# Shaping a minibinder for a B3/B4 tRNA-binding domain

The target is a B3/B4 tRNA-binding domain-containing protein from Bacillales: MKVQLDPSVSEHLPQFSLGILQYSNASVSDSPKMLQGRINYYVESLRLDHDTANLTEIEGIREWRACFKQVGIDPSRYRPSSEALLRRLLQGSPFFWINSAVDVNNFFSVLHTLPFGIYDVNHLAGDITCRLGHAEDVYEGLNGREVNMEGKLLLADGNGAFGSPIVDSKRSCVTEQSRALLQVIFFHEKMEPSKKKEIVGSVGRMFTEINGGELTHSSIVTA

The starting design is a helical minibinder of 63 residues: EKYELIEKAAYAASSEDYLEDLIDAAEEDGNEEILELLDKAKAMSGDEQFDYLDKVVVIWLRQ

Computed backbone of the complex, before any changes:
Amino acid sequence: MKVQLDPSVSEHLPQFSLGILQYSNASVSDSPKMLQGRINYYVESLRLDHDTANLTEIEGIREWRACFKQVGIDPSRYRPSSEALLRRLLQGSPFFWINSAVDVNNFFSVLHTLPFGIYDVNHLAGDITCRLGHAEDVYEGLNGREVNMEGKLLLADGNGAFGSPIVDSKRSCVTEQSRALLQVIFFHEKMEPSKKKEIVGSVGRMFTEINGGELTHSSIVTA
Amino acid sequence: EKYELIEKAAYAASSEDYLEDLIDAAEEDGNEEILELLDKAKAMSGDEQFDYLDKVVVIWLRQ
């Protein structure tokens, strides 16, 4: 499958890019205790170094708020998924365990302070476009509620919107039955190219260490 | 149980649906104390509302 940026995104965010990773033959399960321990240890170190009052001093948080503003997403009504997760953890909420693919993906989001999406390729059709949402763009969220994606940055396949740097869709969610996965890293506009490559490489290695299978594709998609 | 209800509502923590999802979860839990706290959030907006809701989640988890 190909992933491309629609001109509507690059017109507002000319330095925007996506990290794209595809995996085959993954073995998704409950997260192993060693992964949980590593994540919990990292969350404790975050709580020692940060609180919610200084979170916008973190480059990834600050720059993704700027991205939302640039595309016209109202920051009083929406915030990047990475920021939401980080703020909840800093307030004292536990890291919620879903499965080994979702959990390590959420760990990357906390670690790199960037939105990360992970999707079951078996529920996607055709090529993928990152674009701004139109009036008809809706999907069911993981909580069962319909999500209106009009005017919002999203990922779409041949069947419509399925993911975003805001909330995940039920249609594309990863389960223990999933085997082929698409992972999307939402880089902001101030990322150094060498840093993007470093992140893609390290993410692919750790993901396959935890979930098995093989990395079949990795790239950085630019405007 | 309350952890599952809170976890499900937390999927909306990045969107304007966060308050409504927490209200739905608290109603399912029958938690009148949390419902009273959530009602106060209706007068808030933006980061103030998000941050307040995150605090309510922590209060709920500690019950």

The site is rich in loops and arginines. The binder's first helix lies against target Phe96, Arg88, Leu142 and Asn143. A short loop leads into its second helix, whose acidic side chains meet target Arg77 and Arg145. Its fourth helix runs from target Arg65 and Arg79 to Gln91 and Pro94.

All structures and outcomes here are computed rather than measured, and real binding may differ. Each variant is compared with the working design, the best sequence up to that point.

## The second helix

S15G removes the side chain of binder Ser15, which rests against target Tyr78 at the start of this helix. In a word, the prediction is better, and by a large margin. Gly15 makes a backbone-to-backbone hydrogen bond with target Arg77. The binder loop also resettles: Ala13 meets target Val167, and Ser14 trades target Ile166 and its backbone bond to Arg79 for Tyr78. Glycine's flexibility probably permits this arrangement. S15G is carried forward.

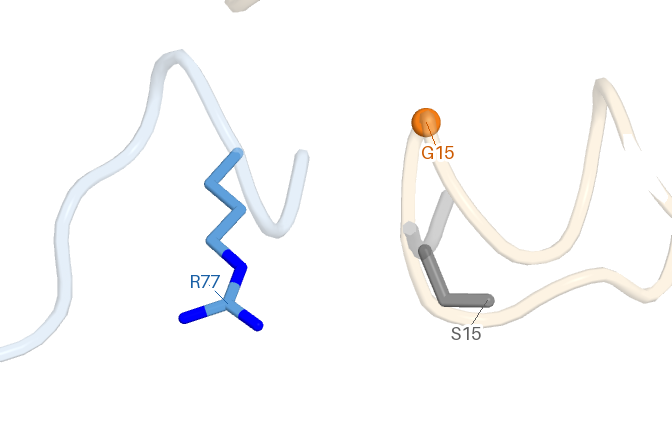
S15G near target Arg77, with the old binder laid onto the new pose, the old residue gray, the new one orange and the target blue. Dashes in these pictures mark polar contacts in a single prediction; the discussion ignores those that don't recur across predictions.

D21S shortens binder Asp21, which hydrogen-bonds to target Asn143 and forms a salt bridge with Arg145. The variant is predicted to perform much like the working design and is not kept. Ser21 retains the hydrogen bond but loses Arg145. That salt bridge may be dispensable because other binder acids lie nearby.

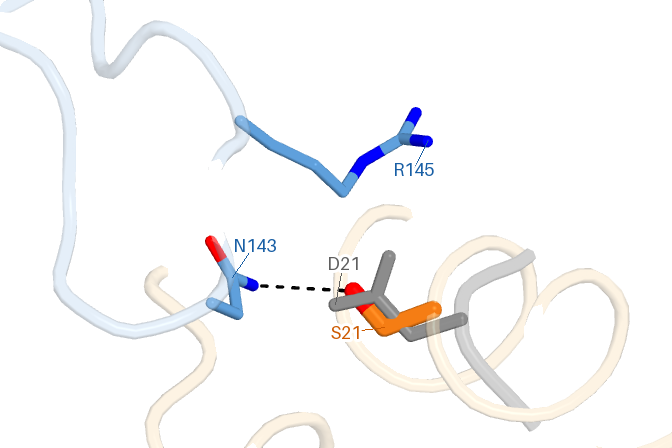
D21S beside target Asn143 and Arg145.

## Around target Phe96

Y3M replaces binder Tyr3, which only grazes target Phe96. With it, the modelled binder appears to bind far less tightly. Met3 sits against Phe96, but the binder loop returns toward its starting arrangement, losing the contacts of Ala13 with target Val167 and Ser14 with target Tyr78. This distant shift may outweigh the local gain.

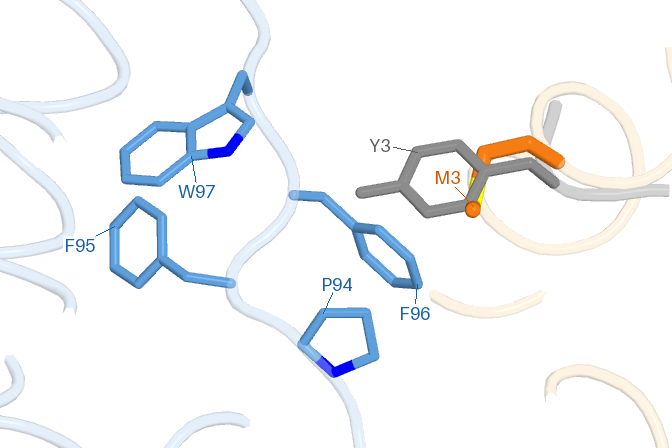
Y3M beside target Pro94, Phe95, Phe96 and Trp97.

Y3E+E7R changes that tyrosine along with binder Glu7, which lies against target Phe96 and Ile98. Its computed binding is judged far worse. Binder Glu3 only brushes Phe96, while Arg7 keeps Phe96 but loses Ile98. The same loop contacts disappear, as does Gly15's backbone bond. A positive charge may suit this arginine-rich site poorly, but neither change can be blamed alone.

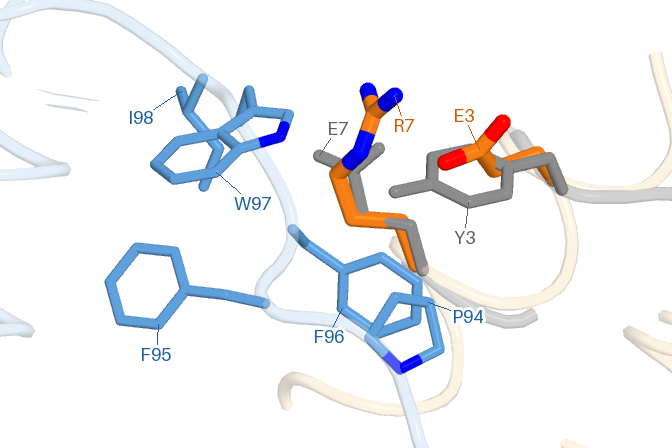
Y3E+E7R along the target stretch from Pro94 to Ile98.

## Around target Arg77

E16A trims binder Glu16, which lies along target Arg77 and forms a salt bridge with it. Carrying this change, the binder is expected to attach far less firmly. Ala16 makes a backbone hydrogen bond with Arg77, which apparently cannot replace the charge pairing and side-chain contact.

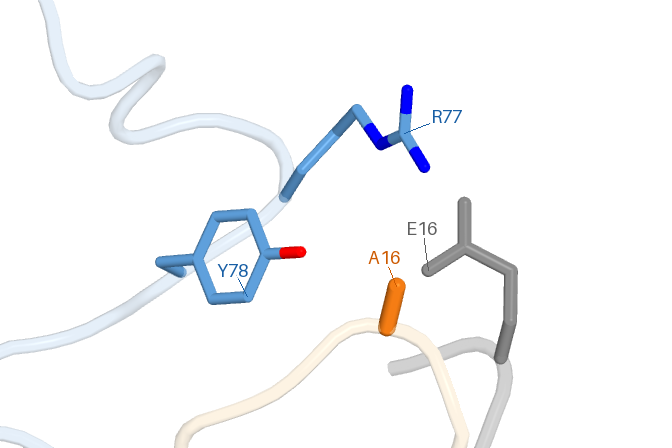
E16A beside target Arg77 and Tyr78.

E7Q+F50Y neutralizes binder Glu7, next to target Phe96 and Ile98, and adds a hydroxyl to binder Phe50, which rests against target Arg77 and Arg79. In short, the prediction is much worse. Gln7 and Tyr50 gain hydrogen bonds to the backbones of target Trp97 and Arg77, respectively. However, Gln7 loses Ile98, and the loop contacts and backbone bond that came with Gly15 vanish. The new bonds may come at the expense of a better overall fit, though the two changes' effects cannot be separated.

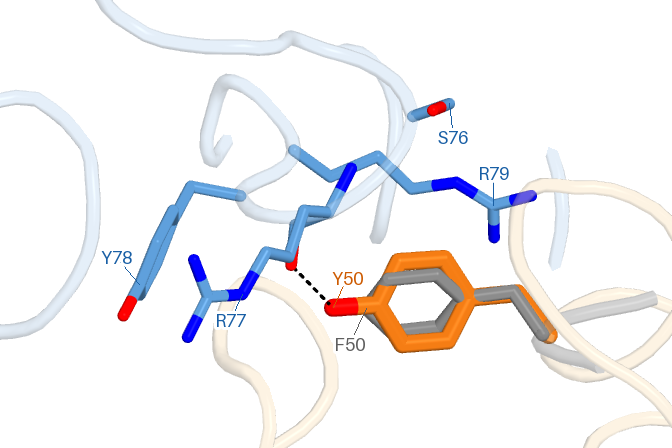
F50Y beside target Ser76, Arg77, Tyr78 and Arg79.

## Target Leu142 to Arg145

Y11F removes the hydroxyl from binder Tyr11, which touches target Leu142 and Asn143. This binder is predicted to fall far short of the working design. Phe11 keeps only Leu142, and the loop contacts and Gly15 bond are again lost. One possible reading is that this position prefers a polar group.

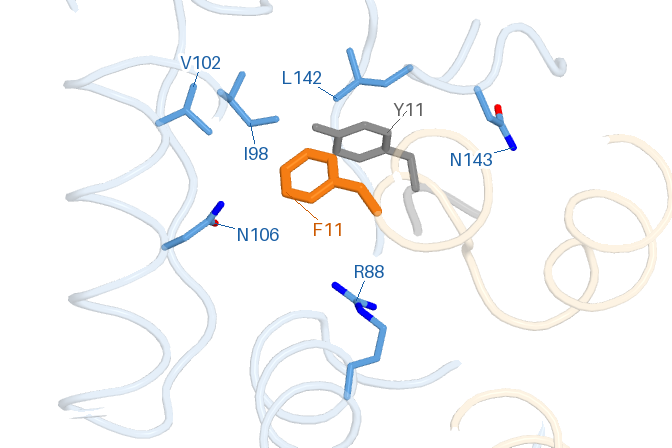
Y11F among target Arg88, Ile98, Val102, Asn106, Leu142 and Asn143.

K8T puts a short, branched residue in place of binder Lys8, which leans on target Asn143. In the model, the binder appears to hold far less tightly. Thr8 still reaches Asn143, but binder Tyr11 shifts from that residue toward target Ile98 and Asn106, and the Ala13 and Ser14 contacts with Val167 and Tyr78 go. A long side chain may seat the first helix better.

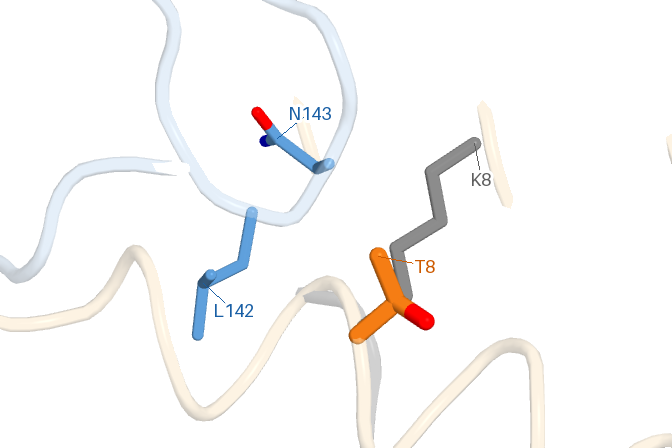
K8T beside target Leu142 and Asn143.

D24F replaces binder Asp24, now at the fringe of target Arg145, with an aromatic residue. Predicted binding comes out far worse. Phe24 lies against Arg145, while binder Glu20 no longer nestles against it. The ring may crowd Glu20, and the lost negative charge may also matter.

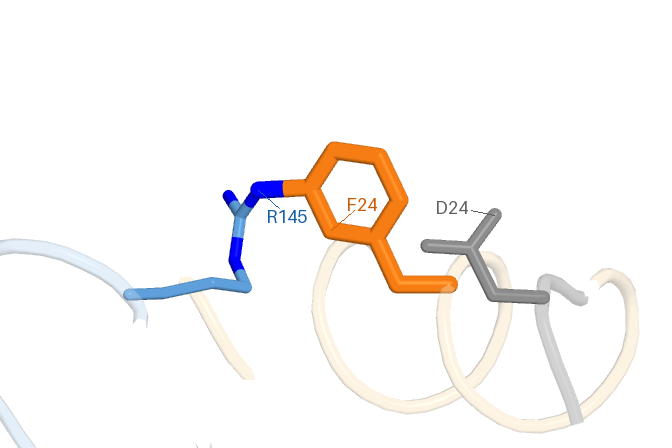
D24F beside target Arg145.

## Target Arg88 to Pro94, and Asn143

A10T enlarges binder Ala10, which touches target Arg88. The binder is expected to attach more firmly. Thr10 keeps that contact, while binder Val58 gains target Ser93 and binder Asp51 loses its salt bridge with target Arg87. Threonine may fill the space by Arg88 better, though the contacts do not settle this. A10T joins S15G in the working design.

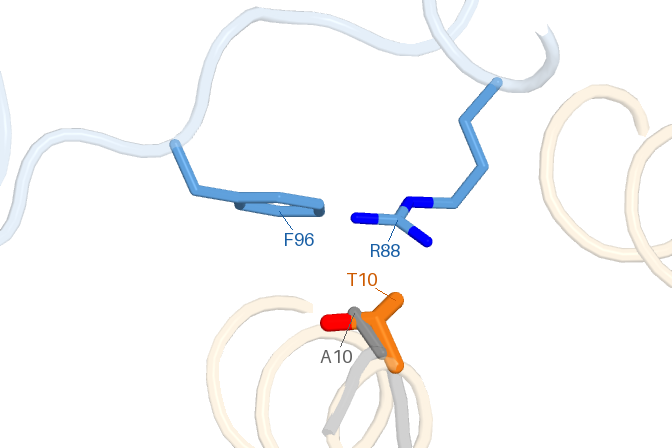
A10T beside target Arg88 and Phe96.

L61R puts a positive charge at binder Leu61, which rests on target Pro94. The prediction, in a word, is worse. Arg61 still touches Pro94 and the Asp51 salt bridge returns, but binder Glu7 loses target Ile98 and binder Val58 loses target Ser93. Leucine is probably a better partner for the nonpolar proline ring.

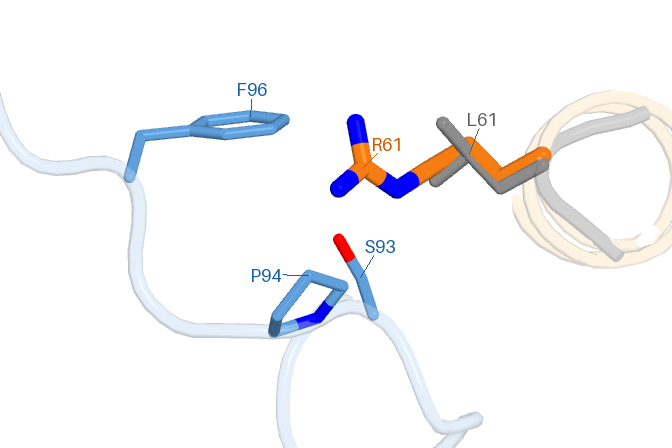
L61R beside target Ser93, Pro94 and Phe96.

K8R swaps binder Lys8, against target Asn143, for another long, positive residue. The variant is predicted to roughly match the working design, so lysine stays. Arg8 preserves the contact. Together with K8T, this suggests that length or charge matters more here than the exact end group.

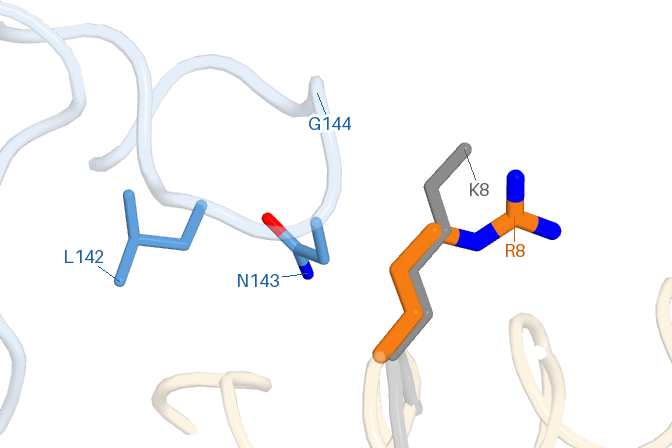
K8R beside target Leu142, Asn143 and Gly144.

V58Y enlarges binder Val58, which touches target Gln91, Gly92 and Ser93. The modelled binder appears to bind about as tightly, and valine stays. Tyr58 touches only Gly92, while binder Leu61 picks up Ser93, perhaps compensating.

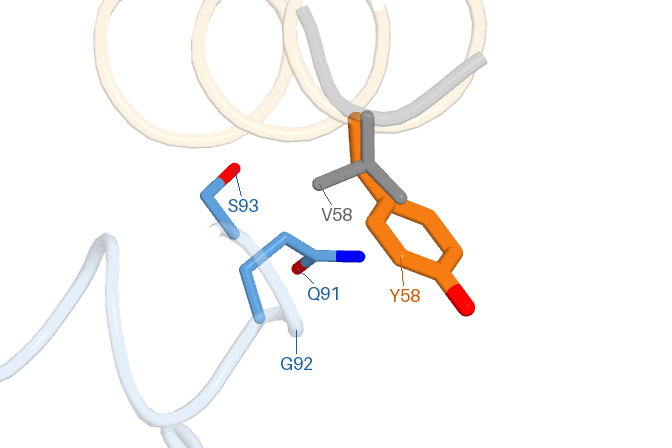
V58Y beside target Gln91, Gly92 and Ser93.

## Target Arg79 and its surroundings

F50D replaces the ring of binder Phe50, now lying across target Ser76, Arg77 and Arg79, with a small acid. Computed binding is judged far worse. The variant cannot be placed reliably on the target, so its contacts are unknown. The arginines probably need a broad surface to lie against, which an opposite charge alone does not supply.

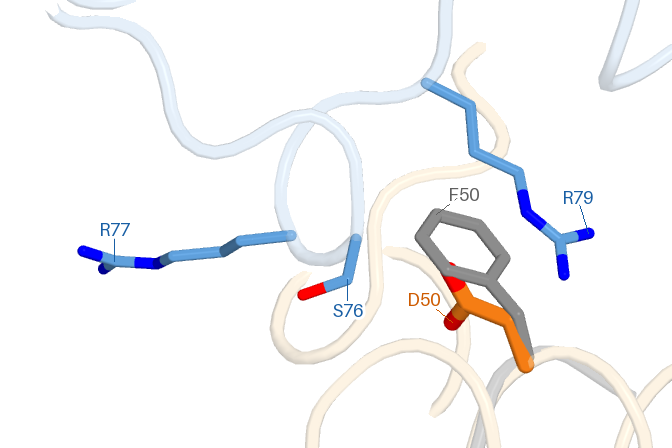
F50D laid onto the earlier design's pose, beside target Ser76, Arg77 and Arg79.

A13T adds bulk to binder Ala13, which touches target Val167. The binder is expected to attach less firmly. Thr13 reaches target Val147 and Ile166 as well as Val167, so its contacts do not explain the decline. A hydroxyl may be poorly accommodated among these nonpolar side chains.

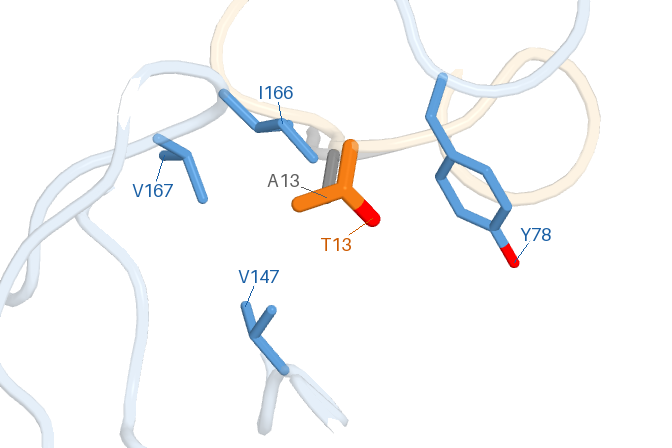
A13T among target Tyr78, Val147, Ile166 and Val167.

Y11N+D54N changes binder Tyr11, against target Leu142 and Asn143, and binder Asp54, which forms a salt bridge with target Arg79 and touches Arg88 and Gln91. Put simply, the prediction is better. Asn11 keeps only Leu142, as phenylalanine does, but is polar. Asn54 gives up the salt bridge and hydrogen-bonds to Gln91, which also gains a bond from the backbone of binder Asp51. This network may help, although neither change is tested alone. Both are kept.

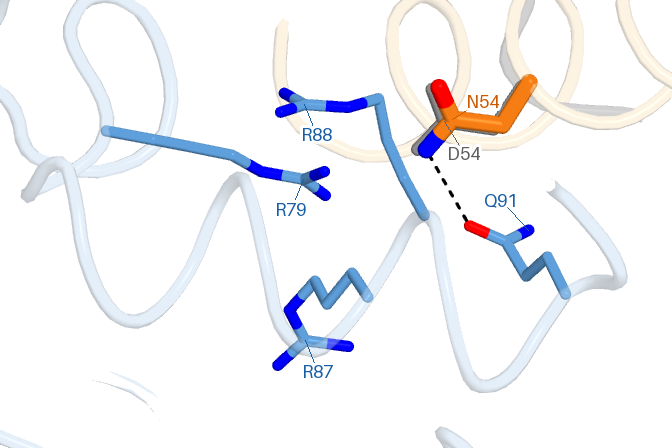
D54N among target Arg79, Arg87, Arg88 and Gln91.

## What the target wants

The best design overall carries A10T+Y11N+S15G+D54N. It has a confidently modelled interface and is predicted to bind far better than the start.

Its sequence is: EKYELIEKATNAASGEDYLEDLIDAAEEDGNEEILELLDKAKAMSGDEQFDYLNKVVVIWLRQ

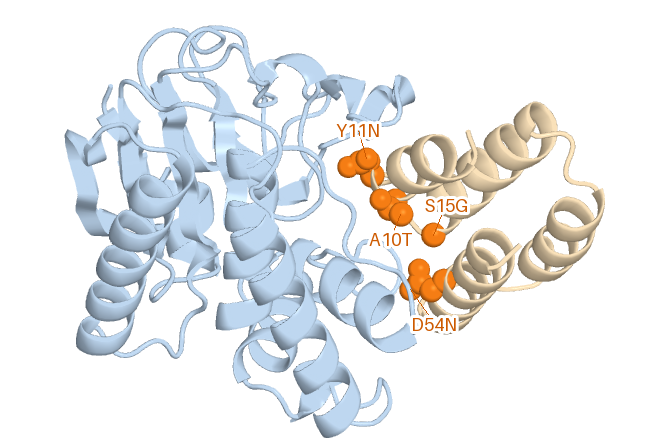
The whole final complex, with the target pale blue, the binder pale orange and side chains that differ from the start as orange spheres.

The predictions favor a close fit to the target loop from Arg77 to Arg79. On the binder, that means glycine at 15 for backbone pairing, glutamate at 16 for the salt bridge and phenylalanine at 50 against the arginines. Nearby, alanine is preferred to threonine at 13.

In the binder's first helix, they favor tyrosine at 3, a long, positive side chain at 8 and threonine at 10. Glutamate at 7 and asparagines at 11 and 54 are also supported, though only by paired changes. Aspartate at 24 suits target Arg145, and leucine at 61 suits target Pro94. Binder positions 21 and 58 tolerate the alternatives tried.

The predictions argue against trading the binder's acids at 16 or 24 for nonpolar residues, or its nonpolar residues at 50 or 61 for charges. They also caution against changes that unsettle the binder loop around Ala13 and Ser14, even when the changed residue gains a contact of its own.